The target is the ferredoxin-type protein NapF from Alphaproteobacteria.

Target sequence: MTTQHSRRNFLRGQLSRPEAPLMRPPGAQARFSQLCTGCGDCLRACPEAILIRQPDAPEPALPLVDFSQGACTFCGACAEACETGALRPEAVPDWPWTATITDTCLSLVGISCRACEDACEPRAIRFRLMTGGRAAPTLDPAQCTGCGECAITCPAGAVSFEQRESLTEAVR

Starting nanobody, numbered sequentially along the chain: EVKLVESGGGLVQPGGSLRLSCAASGSISRFLAIGWYRQTPGKQRDLVADITNDGELYYGDSVKGRFTISRDNTKNTVYLQMNSLKPEDTAVYYCYGENRSYNFYWGQGTQVTVSS

Predicted starting complex, target first:
């Protein structure tokens, strides 16, 4: 089945509107939208209940990870439940998403907050002091597992996710 | 942001052949999959053929055995060789790429008309 971009984006004449990343569950393969039937088995299998159906998508709405409800433990239950091969258990460790801390971080405007550093078990997040009582968060993508714990704990919603595309391409 | 530009469409008789090309403005190795959809008026786009980043090939049932997809990574170009064309193959053919964020990039399309 073919997944189409939103018709409204096409009809608006927007020349190059960036699409939000579609954070498919761990184990996701190329051709995910052709392989996935939208059956929902992965949503039911996830013990952390972090999988949702893509909002505002044509039916069937396909699964996404939503870290607002919890973090990923990389247990692979979602991929084990998948019968079409859209998710594969052997690819679960190849999770390509890492966190990015955005400009809405409270510490950047002088409000004391280290919640994400405290929650980050791999210790990928550090804060560097700045003038005016501010501190700038930094994240080391080599240490980040992409688990989403920092997103849950952030009171300002200042955590987003992106892929380490440049590092992967440099190795190739 | 990568641009995809199709070429090679046109009018052809039944049983004839065409070769479509899709030139990418950036590296096609960055896509999880790259290939071709087609669309007839009033219908949704149908996947015709693609190649994954691992080199796996897919062909839709209606084109298998008649169409061949290939790529040249050094030229950032994907090709669709279409043989034994039928009137049912008449459509706008779109190059597409699925990036590593699972979003789709689309070309502007090239018309293929098989007249009879």
């Amino acid at each position: 089945m073919t997944t189409q971009h939103s018709r409204r984006n096409f009809l608006r004449g927007q020349l190059s509107r960036p699409e939000a990343p579609l954070m498919r569950p761990p184990g996701a393969q190329a051709r995910f939208s052709q392989l996935c039937t939208g059956c929902g088995d992965c949503l039911r299998a996830c013990p952390e209940a972090i999988l949702i159906r893509q909002p505002d998508a044509p039916e069937p709405a396909l699964p996404l990870v939503d870290f607002s409800q919890g973090a990923c433990t990389f247990c692979g239950a979602c991929a084990e439940a998948c019968e079409t091969g859209a998710l594969r258990p052997e690819a679960v460790p190849d999770w390509p998403w890492t966190a990015t801390i955005t400009d809405t971080c409270l510490s950047l405007v002088g409000i004391s907050c280290r919640a994400c550093e405290d929650a980050c078990e791999p210790r990928a997040i550090r804060f560097r002091l700045m003038t005016g009582g501010r501190a700038a968060p930094t994240l080391d993508p080599a240490q980040c597992t992409g688990c989403g714990e920092c997103a849950i704990t952030c009171p300002a919603g200042a955590v987003s996710f992106e892929q380490r595309e440049s590092l992967t391409e440099a190795v190739r | 942001e990568v641009k995809l530009v199709e070429s090679g469409g046109g009018l052809v008789q039944p049983g004839g052949s065409l070769r479509l090309s899709c030139a990418a403005s950036g590296s096609i190795s960055r896509f999880l999959a790259i290939g071709w959809y087609r669309q007839t008026p009033g219908k949704q786009r149908d996947l015709v053929a693609d190649i994954t980043n691992d080199g796996e090939l897919y062909y839709g049932d209606s084109v298998k055995g008649r169409f061949t997809i290939s790529r040249d990574n050094t030229k950032n170009t994907v090709y669709l060789q279409m043989n034994s064309l039928k009137p049912e193959d008449t459509a706008v053919y779109y190059c597409y790429g699925e990036n590593r964020s699972y979003n789709f990039y689309w070309g502007q399309g090239t018309q293929v008309t098989v007249s009879s």

Every structure and every effect on binding described here is a model's prediction, not a measurement.

## Candidate 1

R100Y/F104Q changes the binder's CDR3, where Arg100 hydrogen-bonds through its backbone to target Gln163 and Phe104 rests on target His5. The pair is predicted to be harmless but no help, so the starting design stays. Tyr100 keeps the backbone bond and lies against target Gln163 and Ser166, while Gln104 bonds to target Ser33. Binder Thr52 loses target Ala30, which may offset these gains.

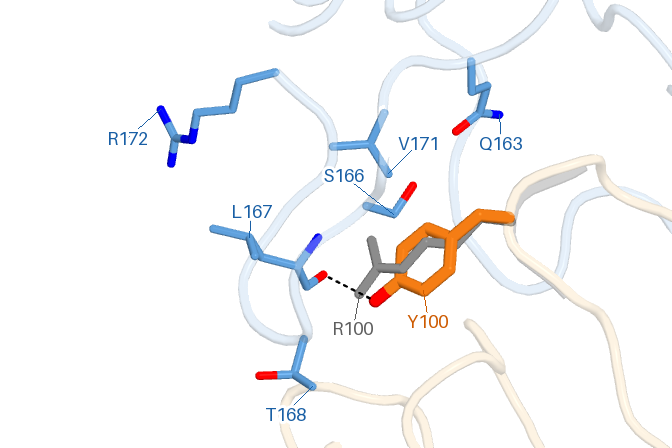
R100Y near target Gln163 and Ser166, with the old side chain gray, the new one orange and target residues blue. These views use one predicted model apiece and draw its polar contacts as dashes; the text follows the consensus of the predictions, so the two can differ.

## Candidate 2

A33L/T52I/R100Y touches every CDR. Binder Ala33 grazes target Arg31, Thr52 sits against target Ala30 and Arg31, and Arg100 bonds to target Gln163. Predicted affinity rises, making this the best design so far. Leu33 reaches target Arg31 and Gln34, Ile52 keeps threonine's partners, and Tyr100 adds target Glu165. In the shifted pose, binder Glu98 bonds to target Ser33 and Gln34. More hydrocarbon around the nonpolar stem of Arg31 plausibly helps, though no mutation is tested alone.

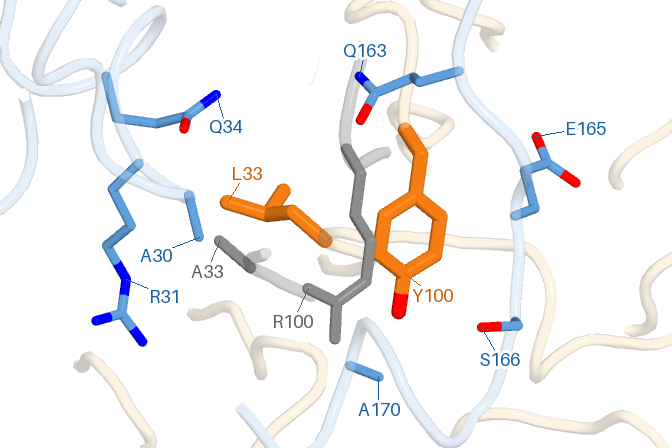
R100Y and A33L with target Arg31, Gln34, Gln163 and Glu165.

## Candidate 3

In N53S/N99D, binder Asn53 of CDR2 only brushes target Glu169, and Asn99 of CDR3 has no lasting partner. The calculation disfavors the pair. Neither new residue holds a contact, and binder Tyr102 trades target Phe32 for Leu22. The effect may be indirect, through loop shape or the added charge.

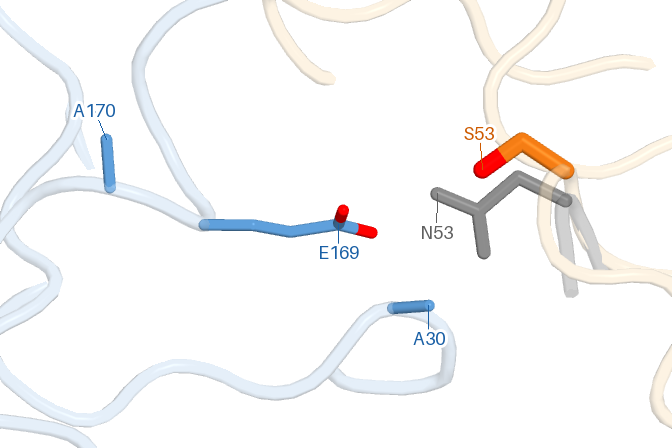
N53S near target Ala30 and Glu169.

## Candidate 4

L57H/Y100A replaces the binder's Leu57, at the fringe of target Arg31, and Tyr100, which meets target Gln163 and Glu165. The result is a poorer predicted binder. Ala100 keeps the backbone bond, which needs no side chain, but loses Glu165. His57 finds no steady partner, and neighboring Glu56 loses its salt bridge and backbone bond to Arg31. Either site could be responsible.

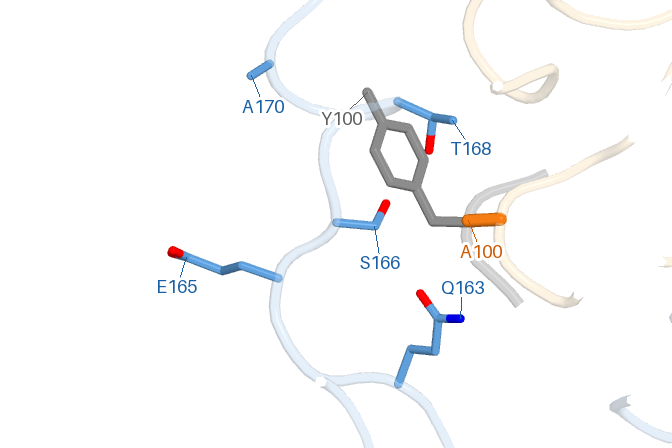
Y100A near target Gln163 and Glu165.

## Candidate 5

N99D/N103S/F104L falls within CDR3. Of these binder residues, only Asn103 is steadily engaged, touching target Glu19 and bonding to the backbone of target Ala20. This candidate is far less likely to bind, by the model, which cannot place it reliably. Serine may be too short to do asparagine's job, but N99D also appears in the disfavored candidate 3.

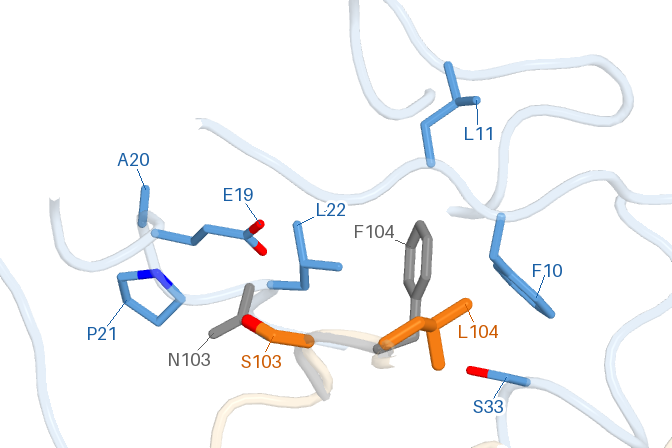
N103S and F104L laid onto the earlier design's pose, near target Glu19, Ala20 and Ser33.

## Candidate 6

L33F/Y102W enlarges binder Leu33, which lies against target Arg31 and Gln34, and Tyr102, which contacts target Arg24 and Phe32 and bonds to the Gln29 backbone. Predicted affinity falls sharply, and no dependable complex emerges. The bigger rings may not fit, and tryptophan also lacks tyrosine's hydroxyl.

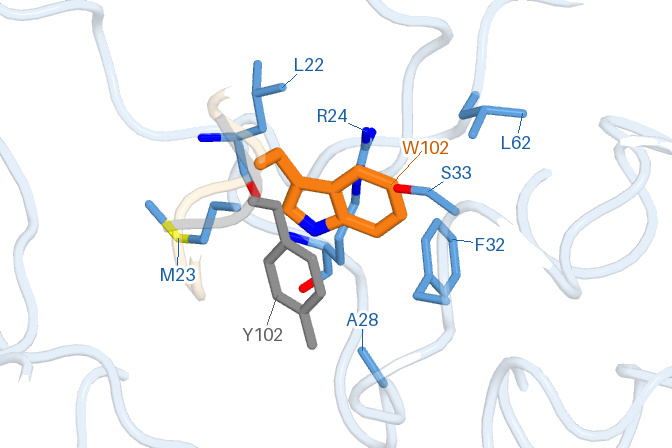
Y102W laid onto the earlier design's pose, among target Arg24, Ala28 and Phe32.

## Candidate 7

I52L/E56W alters CDR2. Binder Ile52 covers target Ala30 and Arg31, and Glu56 holds Arg31 by a salt bridge and a backbone bond. The pair is predicted to be very harmful, leaving the binding mode uncertain. Tryptophan replaces a complementary charge with bulk, and leucine branches differently from isoleucine, so either could disturb the fit around Arg31.

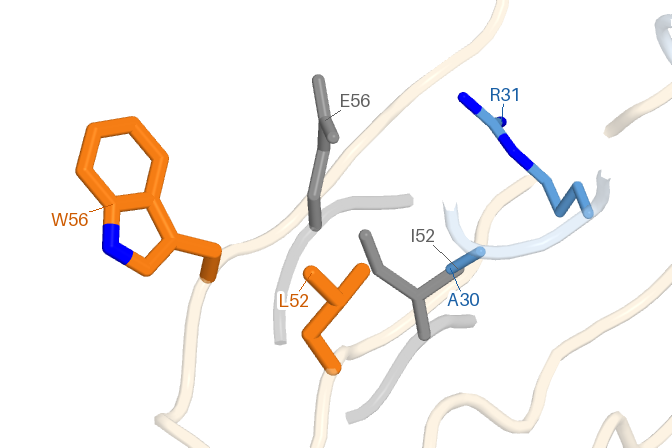
I52L and E56W beside target Ala30 and Arg31.

## Candidate 8

L32Q/N103L changes binder Leu32, which touches target Ala30 from CDR1, and Asn103, which meets target Glu19 and the Ala20 backbone. The calculation favors this candidate, and it becomes the best design so far. Gln32 still touches Ala30. Leu103 gives up the hydrogen bond but lies against target Glu19 and Leu22, and binder Tyr102 regains its original bond to the target's Ala28 backbone. Burying leucine against leucine is a plausible gain, though Gln32 may contribute too.

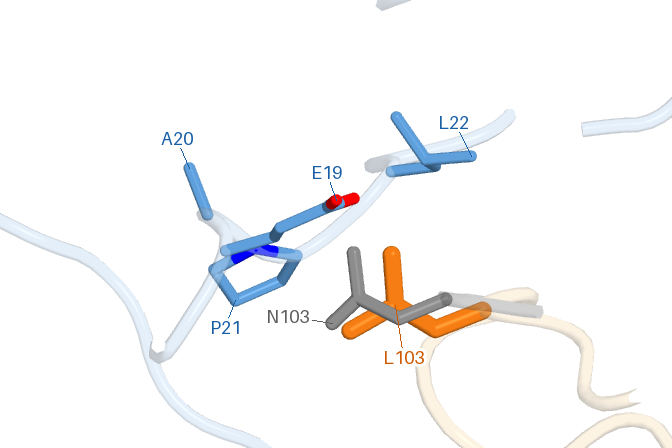
N103L beside target Glu19 and Leu22.

## Candidate 9

The next mutations are I51L/Y96W/S101N. Binder Ile51 skims target Arg31, Tyr96 bonds to target Gln34, and Ser101 rests on target Pro21 while pairing backbones with target Leu22. Predicted affinity falls. Asn101 keeps serine's contacts and adds target Trp97, but Leu51 makes no steady contact and Trp96 touches Gln34 without bonding. Binder Glu56, Glu98 and Tyr102 also lose hydrogen bonds, which probably outweighs the added packing.

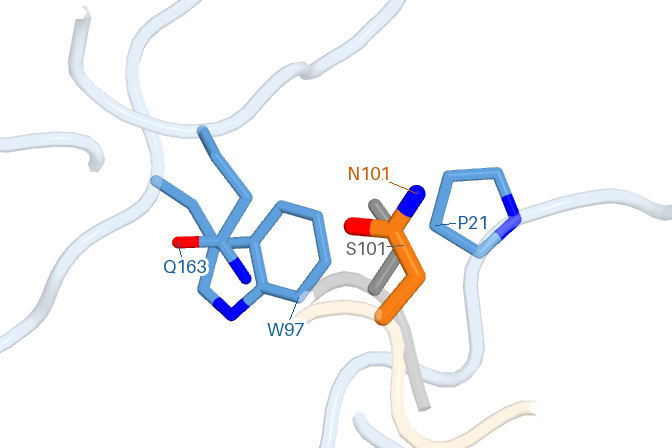
S101N near target Pro21 and Trp97.

## Candidate 10

Q32L/L33Q swaps neighbors in the binder's CDR1, where Gln32 touches target Ala30 and Leu33 touches target Arg31. This is a much poorer predicted binder, with no trustworthy placement. Leu32 is tolerated in earlier designs, so suspicion falls on the polar amide at 33. The same residues in a different order are not equivalent.

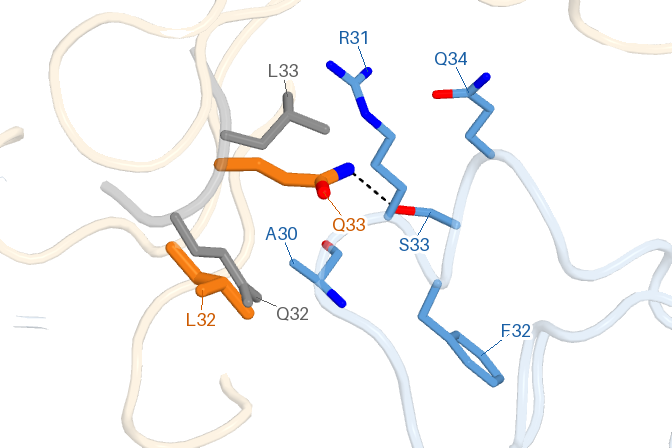
L33Q and Q32L near target Ala30, Arg31 and Gln34.

## Candidate 11

L33R/Y96W/Y102R replaces binder Leu33, against target Arg31, and Tyr96, bonded to target Gln34. It also replaces Tyr102, which nestles among target Leu22, Arg24 and Phe32 and bonds to the Ala28 and Gln29 backbone. The calculation strongly disfavors the set and settles on no clear complex. Both new arginines would sit near target arginines, so repulsion is a reasonable guess, along with the lost ring at 102.

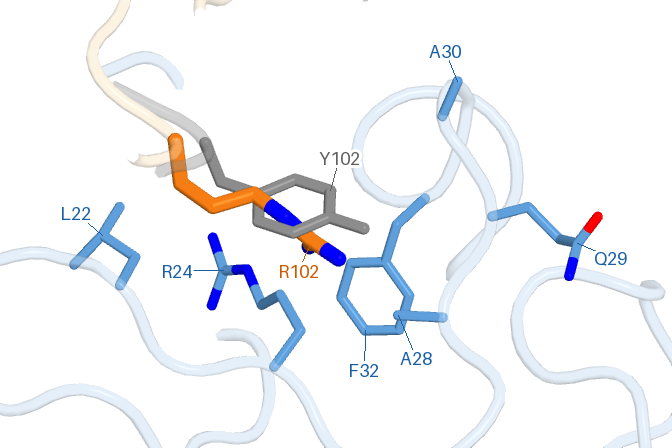
Y102R laid onto the earlier design's pose, among target Leu22, Arg24 and Phe32.

## Candidate 12

In S29G/S101H, binder Ser29 of CDR1 hardly reaches target Val171, while Ser101 meets target Pro21 and the Leu22 backbone. The candidate is much less likely to bind, by the model, and its position is unresolved. A histidine ring might crowd the backbone pairing, or glycine might loosen CDR1.

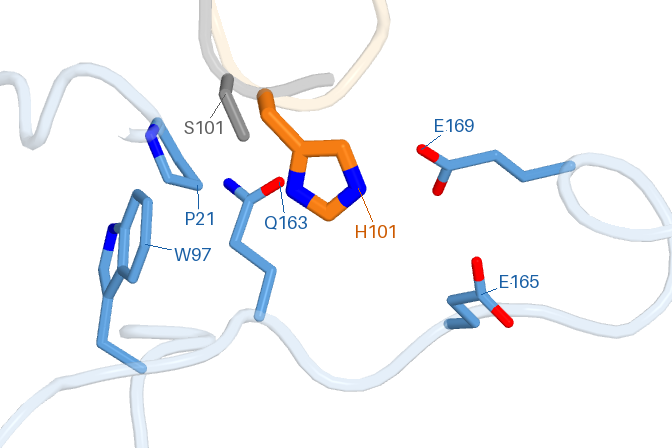
S101H near target Pro21, Trp97 and Gln163.

## Candidate 13

L33N/I52Q puts amides in place of binder Leu33, against target Arg31, and Ile52, against target Ala30 and Arg31. Predicted affinity falls steeply. Yet both form hydrogen bonds, Asn33 to the Ala30 backbone and Gln52 to Arg31, while binder Tyr102 loses its bond to target Ala28. Polar groups must shed water to make such bonds, which may repay less than the nonpolar packing they replace.

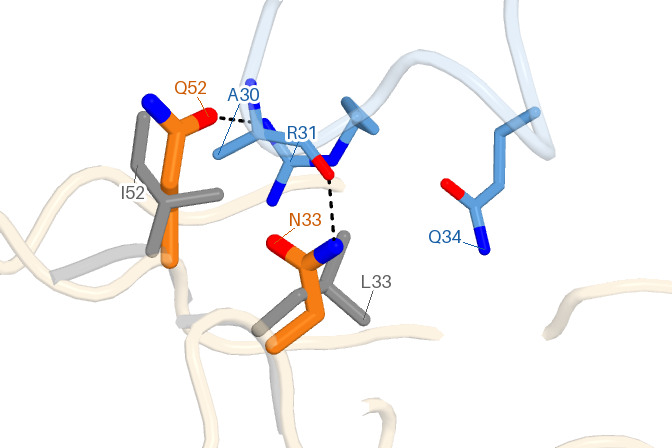
L33N and I52Q with target Ala30, Arg31 and Gln34.

## Candidate 14

Q32L/Y58F changes binder Gln32, on target Ala30, and Tyr58 of CDR2, which only grazes target Arg31. The pair is predicted to be harmful. The pose shifts, but both replacements keep the same partners, so the contacts do not explain the result.

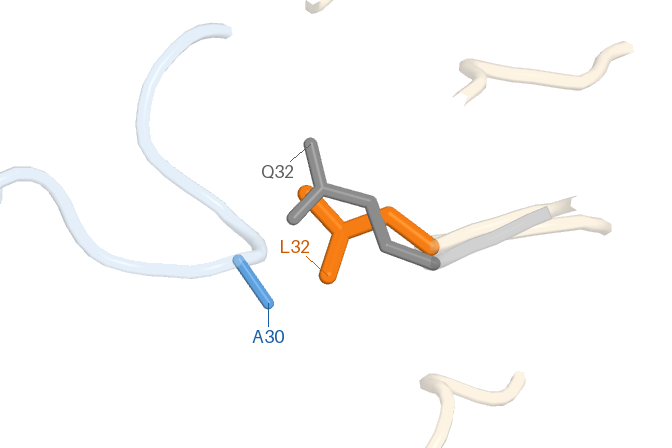
Q32L beside target Ala30.

## Candidate 15

Y100R/F104Q returns to CDR3, where binder Tyr100 now makes only its backbone bond to target Gln163 and Phe104 leans on target Arg12. This is a better predicted binder and becomes the best design so far. Arg100 keeps the bond, and Gln104 just brushes target Ser33. No new contact accounts for the gain. F104Q brings no net benefit alongside Tyr100 in candidate 1, so its value may depend on the surrounding residues.

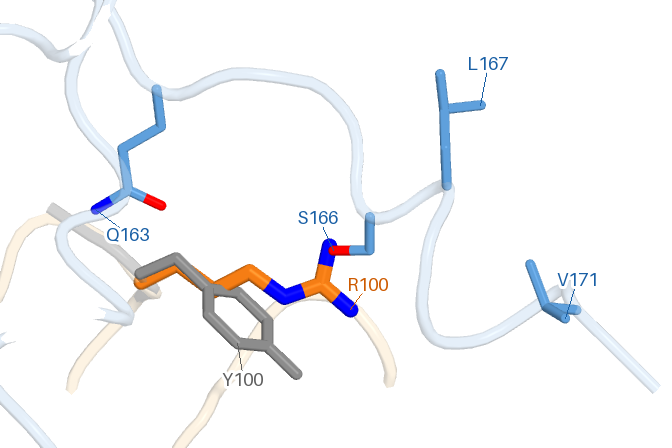
Y100R near target Gln163 and Ser166.

## Candidate 16

D50W/Y96T/Y102Q replaces binder Asp50, salt-bridged to target Arg31, and Tyr96, now only lightly touching target Ser33 and Gln34. It also removes Tyr102 from among target Leu22, Arg24 and Phe32. The model finds it far less likely to bind and offers no reliable arrangement. Losing the charge pair and the aromatic anchor together is the likely cause, though their shares cannot be separated.

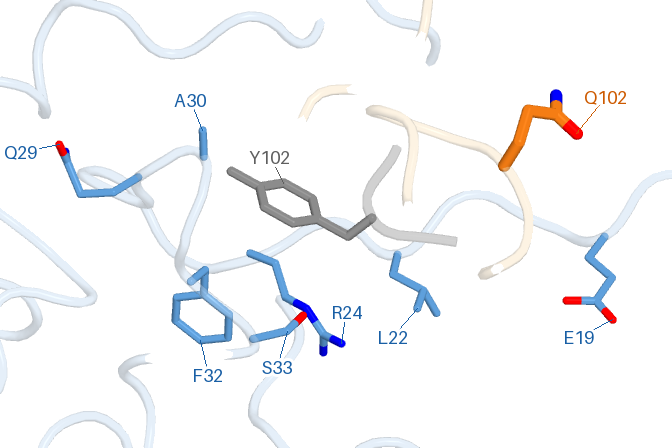
Y102Q laid onto the earlier design's pose, among target Leu22, Arg24 and Phe32.

## Candidate 17

Q32L/I52T/L57I changes binder Gln32, on target Ala30, Ile52, on target Ala30 and Arg31, and Leu57, at the edge of Arg31. Predicted affinity is about unchanged, and the best design so far stands. Leu32 and Thr52 keep the same partners, while Ile57 has none. Binder Glu56 releases Arg31 and Tyr37 loses its bond to target Gln34, so these links appear dispensable here. The result also cautions against crediting Gln32 or Ile52 alone for earlier gains.

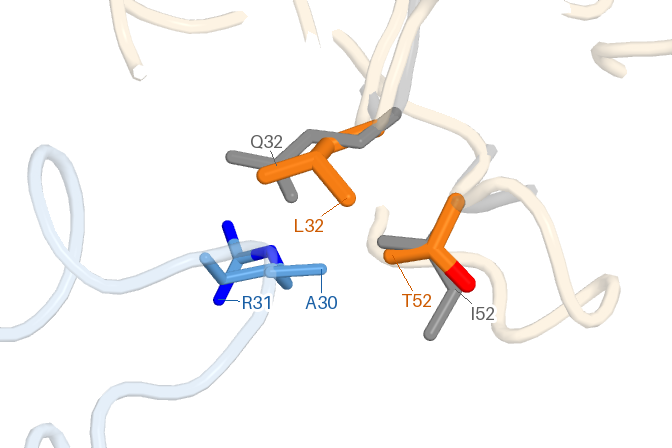
I52T and Q32L beside target Ala30 and Arg31.

## What the target wants

The best design overall is candidate 15, which carries L32Q/A33L/T52I/N103L/F104Q relative to the start. It is a far better predicted binder, with a confidently modelled interface.

Final sequence: EVKLVESGGGLVQPGGSLRLSCAASGSISRFQLIGWYRQTPGKQRDLVADIINDGELYYGDSVKGRFTISRDNTKNTVYLQMNSLKPEDTAVYYCYGENRSYLQYWGQGTQVTVSS

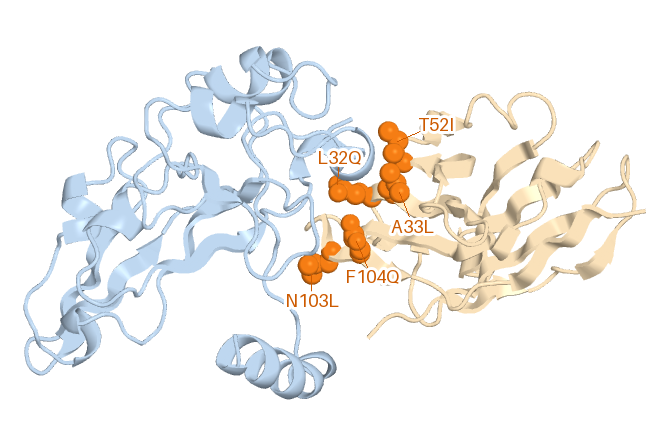
The final complex, with the target pale blue, the binder pale orange and the side chains that differ from the start as orange spheres.

The predictions favor surrounding target Arg31 with both charge and hydrocarbon. Binder Asp50 and Glu56 supply salt bridges, while Leu33 and a beta-branched residue at 52, isoleucine or threonine, provide packing. On the adjacent target helix, Ser33 and Gln34 accept polar partners: binder Glu98 bonds to both, and framework Tyr37 bonds to Gln34, with Leu47 resting alongside.

In the binder's CDR3, the predictions favor tyrosine at 102, with its ring among target Leu22, Arg24 and Phe32 and hydrogen bonds to the Ala28 and Gln29 backbone. A small serine at 101 suits the backbone pairing with target Leu22, and leucine at 103 covers that residue's side chain. Position 100 holds target Gln163 through its backbone and accommodates arginine or tyrosine.

The calculation disfavors candidates with polar, charged or aromatic residues at binder position 33, tryptophan in place of either acid facing Arg31, larger residues at 101, or any tested replacement for Tyr102. These mutations all come with others, so each warning is an inference. Extra hydrogen bonds alone are no sign of progress, and the predictions favor keeping the close nonpolar fit around target Arg31 and Leu22.